Substitutions in a minibinder against excinuclease ABC subunit B

The target is excinuclease ABC subunit B from Aliiruegeria.

Target sequence: MIPLIALLALAGCATPRESCLSTAQRELATIDKLIAETQANLARGYALQREYYTTSRVTMCAGSRRNSLAWNYCTVPETRVREEPVAIDRATEERKLRELKQTRKQAEAEAQQKIAYCEAKFPLK

Starting binder: NPLLRRIARLQRQIWRLIRQKQRLIRRIQRLQRRIKRLQKQKPSPDQKIAYAKAVIELERTFQAALRIQRQERRVERRYARLMRELQRAQNQ

Modelled complex:
Amino acid sequence: MIPLIALLALAGCATPRESCLSTAQRELATIDKLIAETQANLARGYALQREYYTTSRVTMCAGSRRNSLAWNYCTVPETRVREEPVAIDRATEERKLRELKQTRKQAEAEAQQKIAYCEAKFPLK
Amino acid sequence: NPLLRRIARLQRQIWRLIRQKQRLIRRIQRLQRRIKRLQKQKPSPDQKIAYAKAVIELERTFQAALRIQRQERRVERRYARLMRELQRAQNQ
């Protein structure tokens, strides 16, 4: 069961061509997201810092007792996030944007080369 | 008893989901430590890219954990309902 389900899940998630193309564009997509976030910070006038933390929740869980009407309570972890506005230095953020755009030029060229490789290796039919 | 088998399947599913969530939470913690280390390094183009990749991976991992949390809650509600049905059937 588990090995078959795991294999089916992998096959259903992406084809080899799609996986190759996604990987080829990963760095470019990362840079594009950073550019968008930096632009948003400049437009807003502040940045949003995300803090991830874990809390506990009590829930009904299965005990080891068979055929019991009683049920057990367990503590399970829950992950949460909060956003906090933080000040930005506009000049610093503008410099960051310029540097990201410059870096994007190289990342785009590399992505184009990797995309060409993916298309040659996994052609459409 | 078909009700007991359904309850047992839900019980196993809940534990699988809890284990999956715990693995994702541990990964979140590792990524947070990596981000902290990257923030202490001298700024460079490579450091900025590594930092950005870690932040994006952290958000992706958090979203995966949230999906598991939602699924866990749904299965827990079904489990609770079936346990109440079992209790009612045994009181007849």

All structures and outcomes described here come from computation, not from experiment.

Step 1. The variant carrying W15S, F62Q and Q69S is predicted to be a worse binder than the starting design, which remains the incumbent, the best design so far. In the binder's second helix, F62 lies against target Y52, T79, R80 and V81, whereas glutamine reaches only Y52. S69 keeps a hydrogen bond to the target's T79 backbone but loses the packing against E78, and S15, in the first helix, gives up a marginal contact. The pose shifts. Loss of the aromatic ring at 62 is a plausible cause, though it is not isolated.

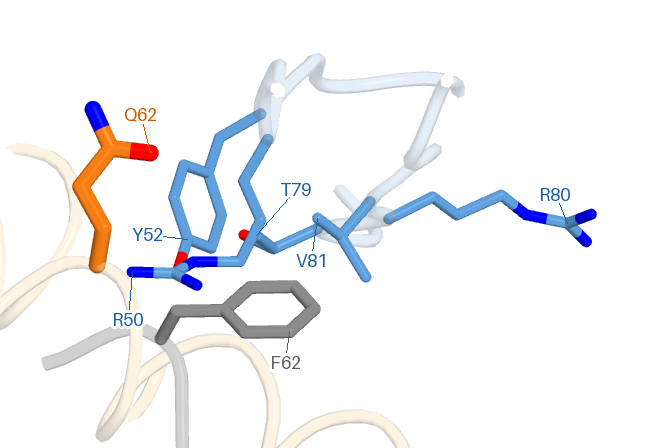
F62Q beside target Y52, T79, R80 and V81, with the old side chain gray, the new one orange and target residues blue. Here and below, any dashes link polar atoms that lie close in one sampled model; the text goes by what most predictions agree on, which may be fewer bonds.

Step 2. E59A and L86F on the binder: predicted binding down against the incumbent. E59, in the second helix, forms a salt bridge with target R50 and a hydrogen bond to target Y52, and alanine can supply neither. The binder adopts a different pose, with F86 against target Y46. Either substitution could drive the move.

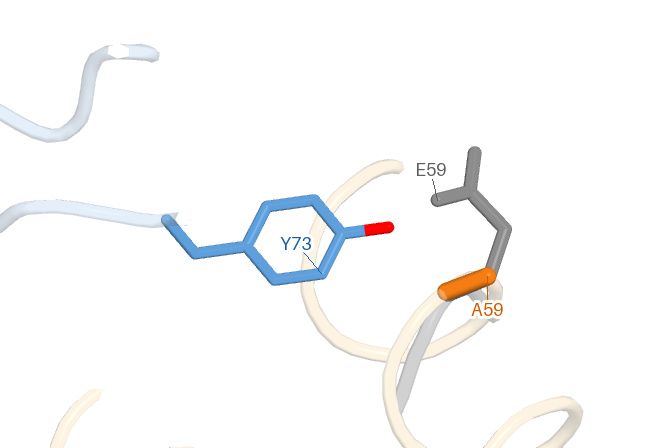
E59A near target Y73, with the two binders superposed.

Step 3. Here K53N, A65N and R73W are examined. Predicted binding is essentially unaffected, and the incumbent stays. Position 53 trades packing against target E27 for a hydrogen bond to T30, while N65 finds no lasting partner. Tryptophan at 73 removes a salt bridge with target E78, but also a positive charge close to target R57 and R80, so loss and relief may cancel.

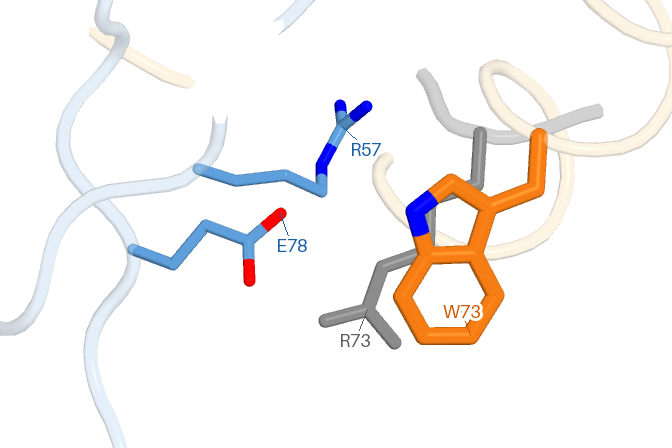
R73W beside target R57 and E78.

Step 4. The variant with Q32M, E59R and M83Y is predicted to bind about as well as the incumbent and is not kept. Its pose, however, is different. The hydrogen bonds from binder Q32 and E59 to target Y52 disappear, as does the salt bridge to R50. Position 83 leaves target W71 for L48, E83 and P85, with a hydrogen bond to E83. Similar outcomes can thus conceal different interfaces.

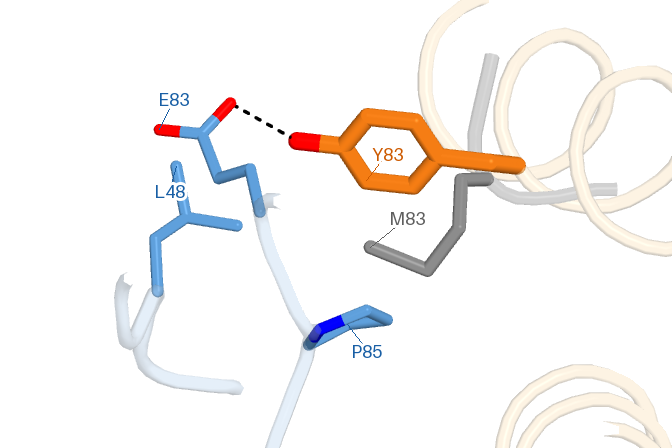
M83Y among target L48, E83 and P85, with the two binders superposed.

Step 5. E76L on the binder: predicted binding sharply down, with no reliable placement on the target. In the incumbent, this second-helix glutamate pairs with target R57 and both touches and hydrogen-bonds to T59. Leucine offers similar bulk without charge or a hydrogen-bonding group, which suggests that these polar interactions anchor the helix.

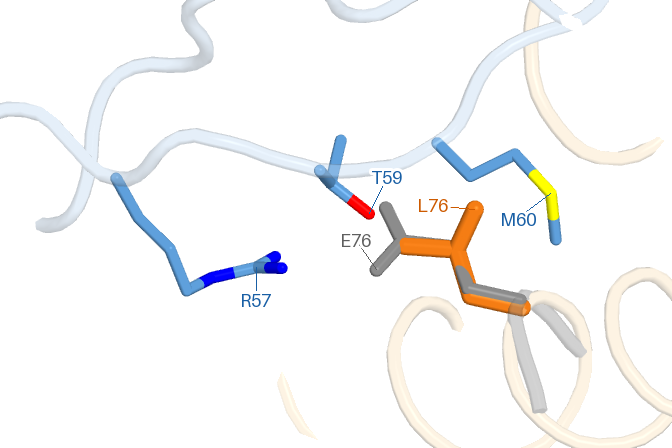
E76L in an overlay with target R57, T59 and M60.

Step 6. Here K21E, Q32W and Q90I are examined. Predicted binding is greatly diminished, and the complex cannot be modelled with confidence. In the incumbent, first-helix K21 and Q32 hydrogen-bond to the target backbone at P77 and Y52 respectively, while Q90 rests on target L69. Glutamate cannot donate the bond that lysine does, and tryptophan may be too bulky at 32, but the effects cannot be separated.

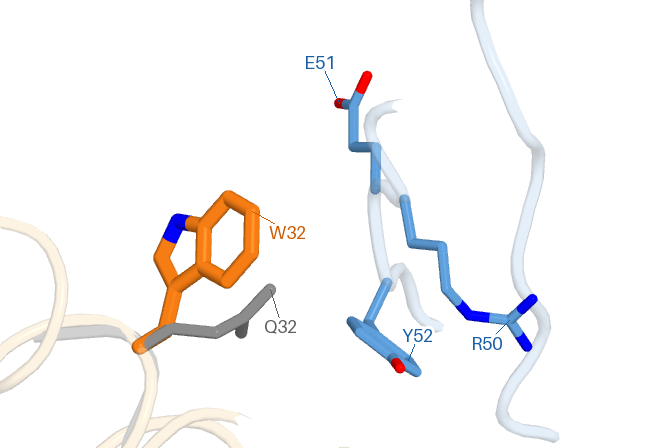
Q32W in an overlay with target R50, E51 and Y52.

Step 7. The F62Y variant is predicted to be a better binder and becomes the incumbent. Tyrosine keeps the ring against target Y52, T79, R80 and V81, and binder I28 gains contact with target T79. The hydroxyl makes no evident hydrogen bond, so the gain may reflect a closer fit on this partly polar strand surface.

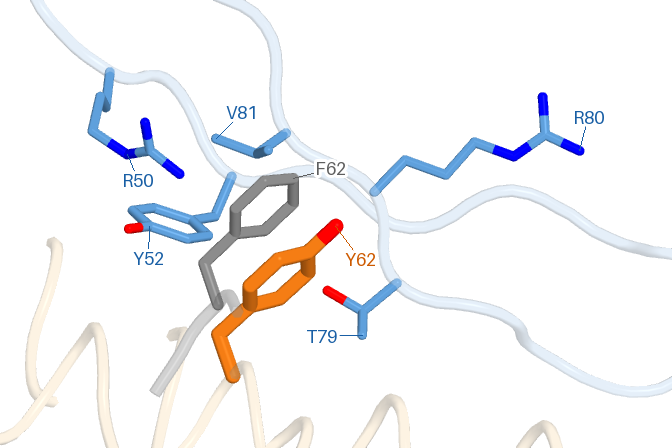
F62Y among target R50, Y52, T79, R80 and V81.

Step 8. E59W on the binder: predicted binding down against the incumbent. The links to target R50 and Y52 are lost, and tryptophan settles against target Y73 in a different pose. Alanine, arginine and now tryptophan alone have each accompanied a change of pose, suggesting that E59 helps set the binder's position.

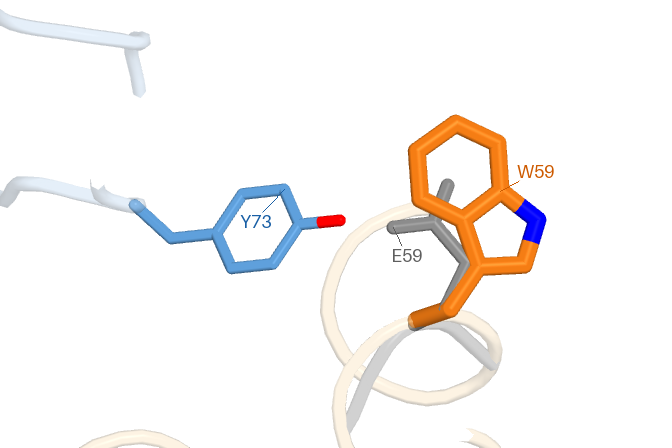
E59W near target Y73, with the two binders superposed.

Step 9. Here Q69E is examined. Predicted binding is about the same, and glutamine stays. The glutamate gains a salt bridge with target R80, but it lies against the like-charged target E78 and lacks the hydrogen bond to the T79 backbone. On a strand bearing both charges, the gains and costs appear to balance.

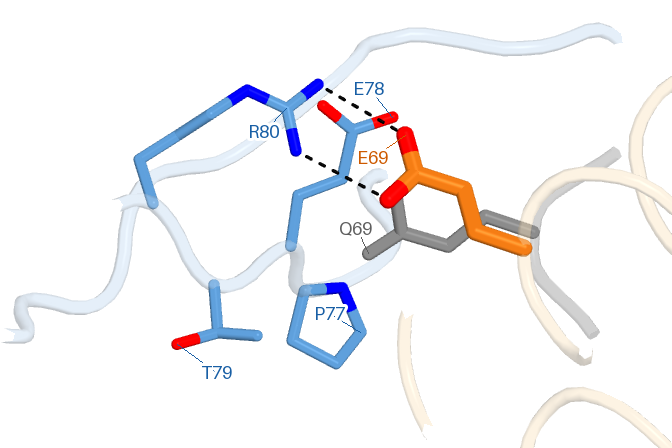
Q69E beside target P77, E78, T79 and R80.

Step 10. The A80Q variant is predicted to be about as good a binder as the incumbent and is set aside. Alanine, late in the second helix, only grazes target M60, while the longer glutamine packs against it. The added contact brings no evident benefit.

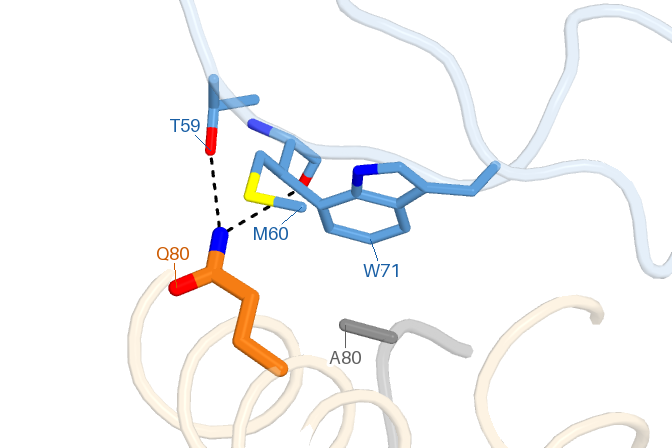
A80Q beside target T59, M60 and W71.

Step 11. K21E, Y62F and E72Q on the binder: predicted binding far down, with no dependable pose. Y62F undoes the earlier gain, E72Q removes a salt bridge with target R57, and K21E removes the donor to the target's P77 backbone. Phenylalanine at 62 supports a pose in the starting design, so suspicion falls more on the others, particularly K21E, which is shared with step 6.

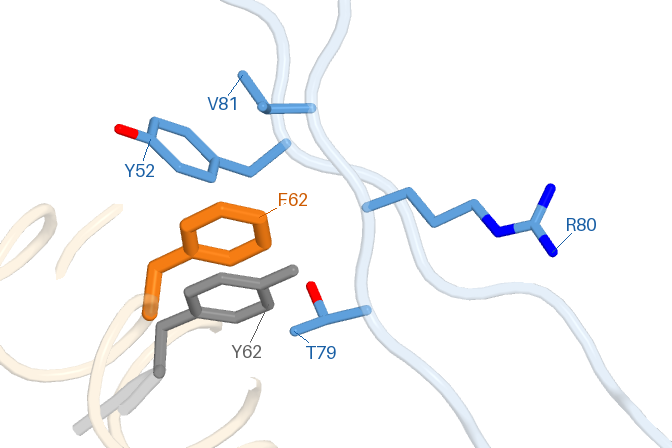
Y62F among target Y52, T79, R80 and V81.

Step 12. Here I49R is examined. Predicted binding is little affected, and isoleucine is retained. Early in the second helix, I49 packs against E27 and I31 of a target helix. Arginine replaces this packing with a salt bridge to E27, apparently an even exchange.

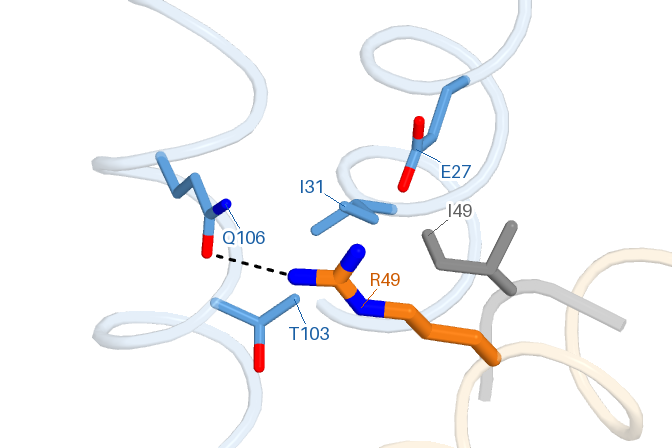
I49R beside target E27, I31, T103 and Q106.

Step 13. The Q39E variant is expected to bind about as well as the incumbent, which stands. Near the end of the first helix, the hydrogen bond to target Q49 fades to a glancing contact, while binder E59 gains a salt bridge with target K33. The lost bond is presumably either minor or compensated.

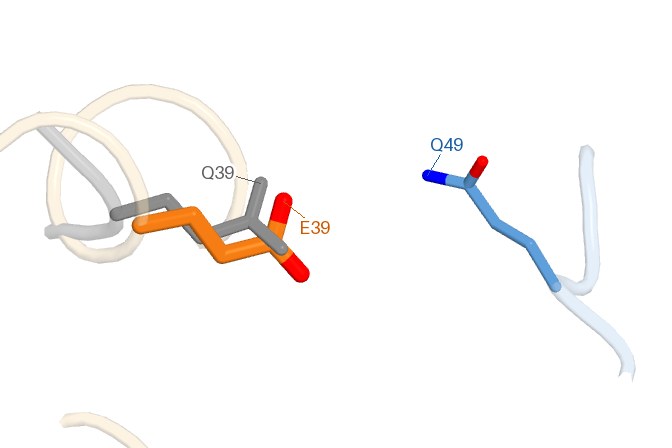
Q39E near target Q49, with the two binders superposed.

Step 14. K48Y and Q63Y on the binder: predicted binding up, and both pass into the incumbent. K48 forms a salt bridge with target E99 and touches L100. Tyrosine holds E99 by a hydrogen bond instead and spreads across K96, E99 and L100 on the target helix, whose aliphatic portions can support a ring. Y63 only brushes target R50, and binder E59 trades its bond to target Y52 for a salt bridge with K33. The broader packing at 48 is the likelier source of the gain, but neither substitution is tested alone.

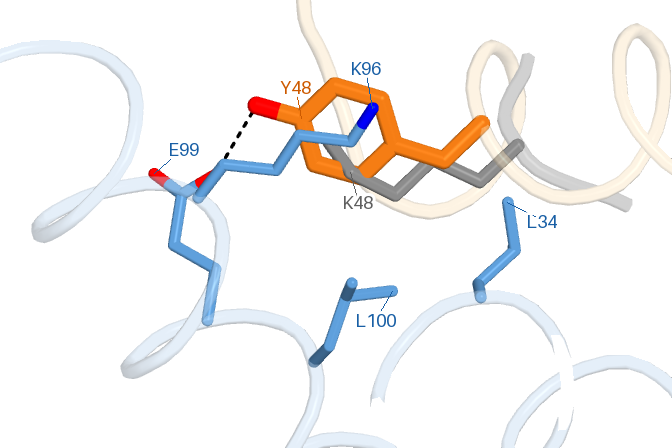
K48Y beside target L34, K96, E99 and L100.

Step 15. Here I14L and Y79Q are examined. Predicted binding is about level, and neither is kept. Position 14 has no persistent target contact in either form. Binder Y79 lies against target M60 and C61 and bonds to the A62 backbone, whereas glutamine scarcely reaches this region. New packing, of binder L4 on target L69 and binder R73 on target R57, may make up the difference.

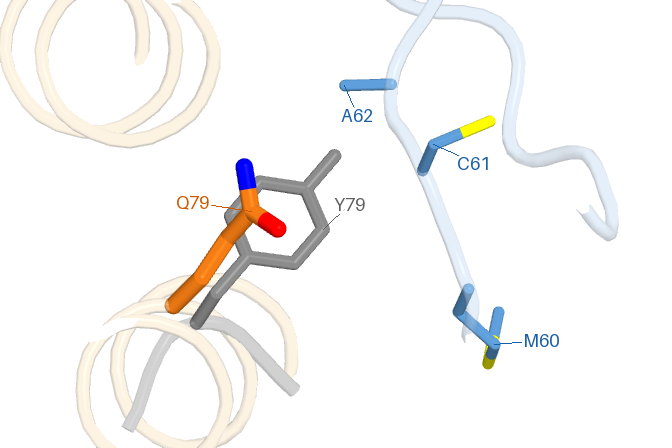
Y79Q beside target M60, C61 and A62.

Step 16. The E72Q variant is predicted to roughly match the incumbent and is not adopted. Its salt bridge with target R57 is lost, perhaps cheaply because binder E76 also pairs with that arginine. This tolerance points further toward K21E as the main liability in step 11.

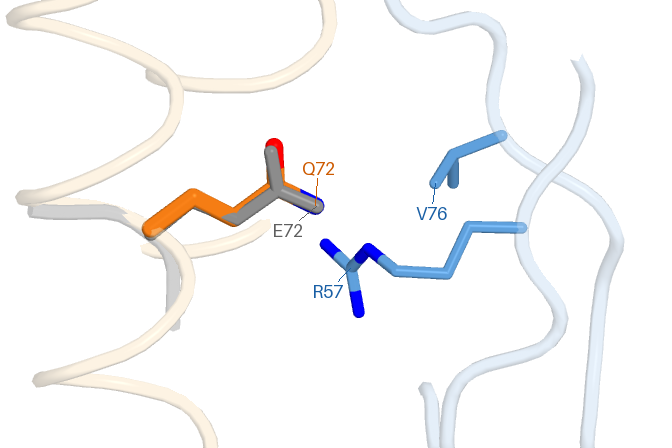
E72Q beside target R57 and V76.

Step 17. Here I56E, E72Q and Q87I are examined. Predicted binding is enhanced, and the variant becomes the incumbent. In the second helix, position 56 exchanges packing against target K33 for a hydrogen bond to T30, and the nearby lysine may also suit an acid. Binder W15 gains a bond to the target's A62 backbone. Since E72Q alone is neutral and I87 has no stable target contact, I56E is the most plausible contributor, though a joint effect remains possible.

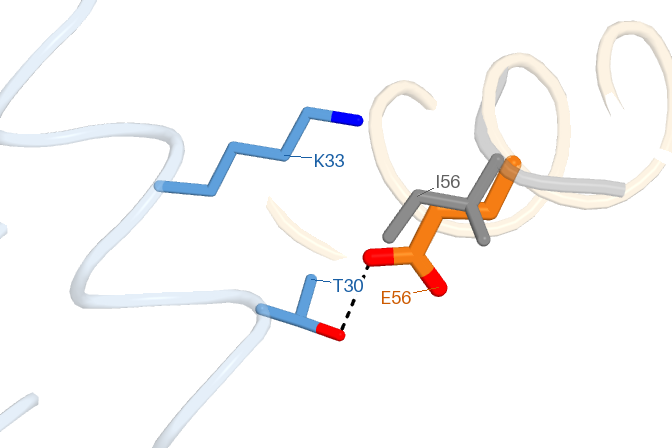
I56E beside target T30 and K33.

Step 18. The variant with A80R and A89L is predicted to bind about as well as the incumbent and is not kept. Arginine reaches target M60, which alanine does not, while position 89 stays out of lasting contact. As with glutamine in step 10, extending position 80 to this methionine seems to add little.

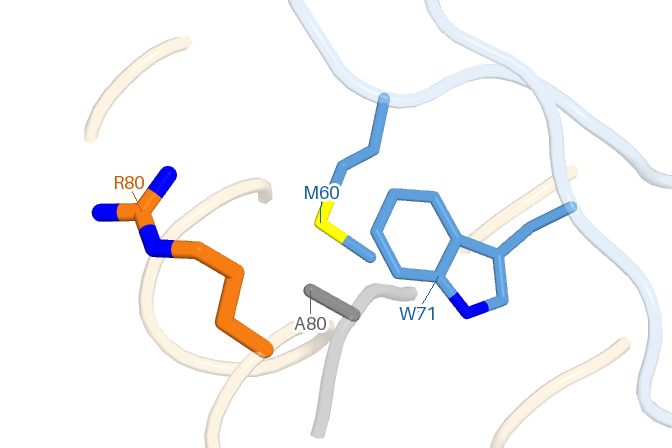
A80R beside target M60 and W71.

The best design overall is that of step 17, which carries K48Y, I56E, F62Y, Q63Y, E72Q and Q87I. It is predicted to bind far better than the starting design, through a confidently modelled interface.

Final binder: NPLLRRIARLQRQIWRLIRQKQRLIRRIQRLQRRIKRLQKQKPSPDQYIAYAKAVEELERTYYAALRIQRQQRRVERRYARLMRELIRAQNQ

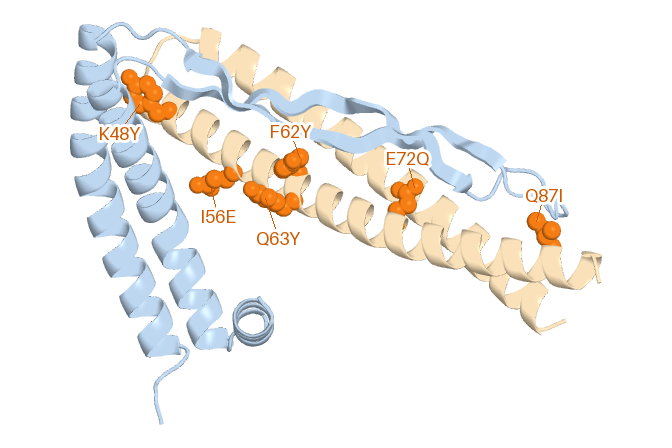
The final complex, with the target pale blue, the binder pale orange and side chains that differ from the start as orange spheres.

The predictions favor a second helix that combines aromatic packing with specific polar anchors. Binder position 62 prefers tyrosine, lying over target Y52 and T79 to V81. Glutamate at 76 engages target R57 and T59, and glutamate at 59 pairs with target R50 and appears to hold the pose. Tyrosine at 48, against target K96, E99 and L100, and glutamate at 56, bonded to target T30, are also favored, though only as parts of combined changes. On the first helix, W15, K21 and Q32 supply hydrogen bonds to the target backbone, while I18, I25 and I28 pack against its strands.

The predictions argue against hydrophobic replacements at binder positions 59 and 76 and, less directly, against an acid at 21 or loss of the ring at 62. Longer side chains at 80 and new salt bridges from 49 or 69 bring no predicted gain, and the charge at 72 is dispensable.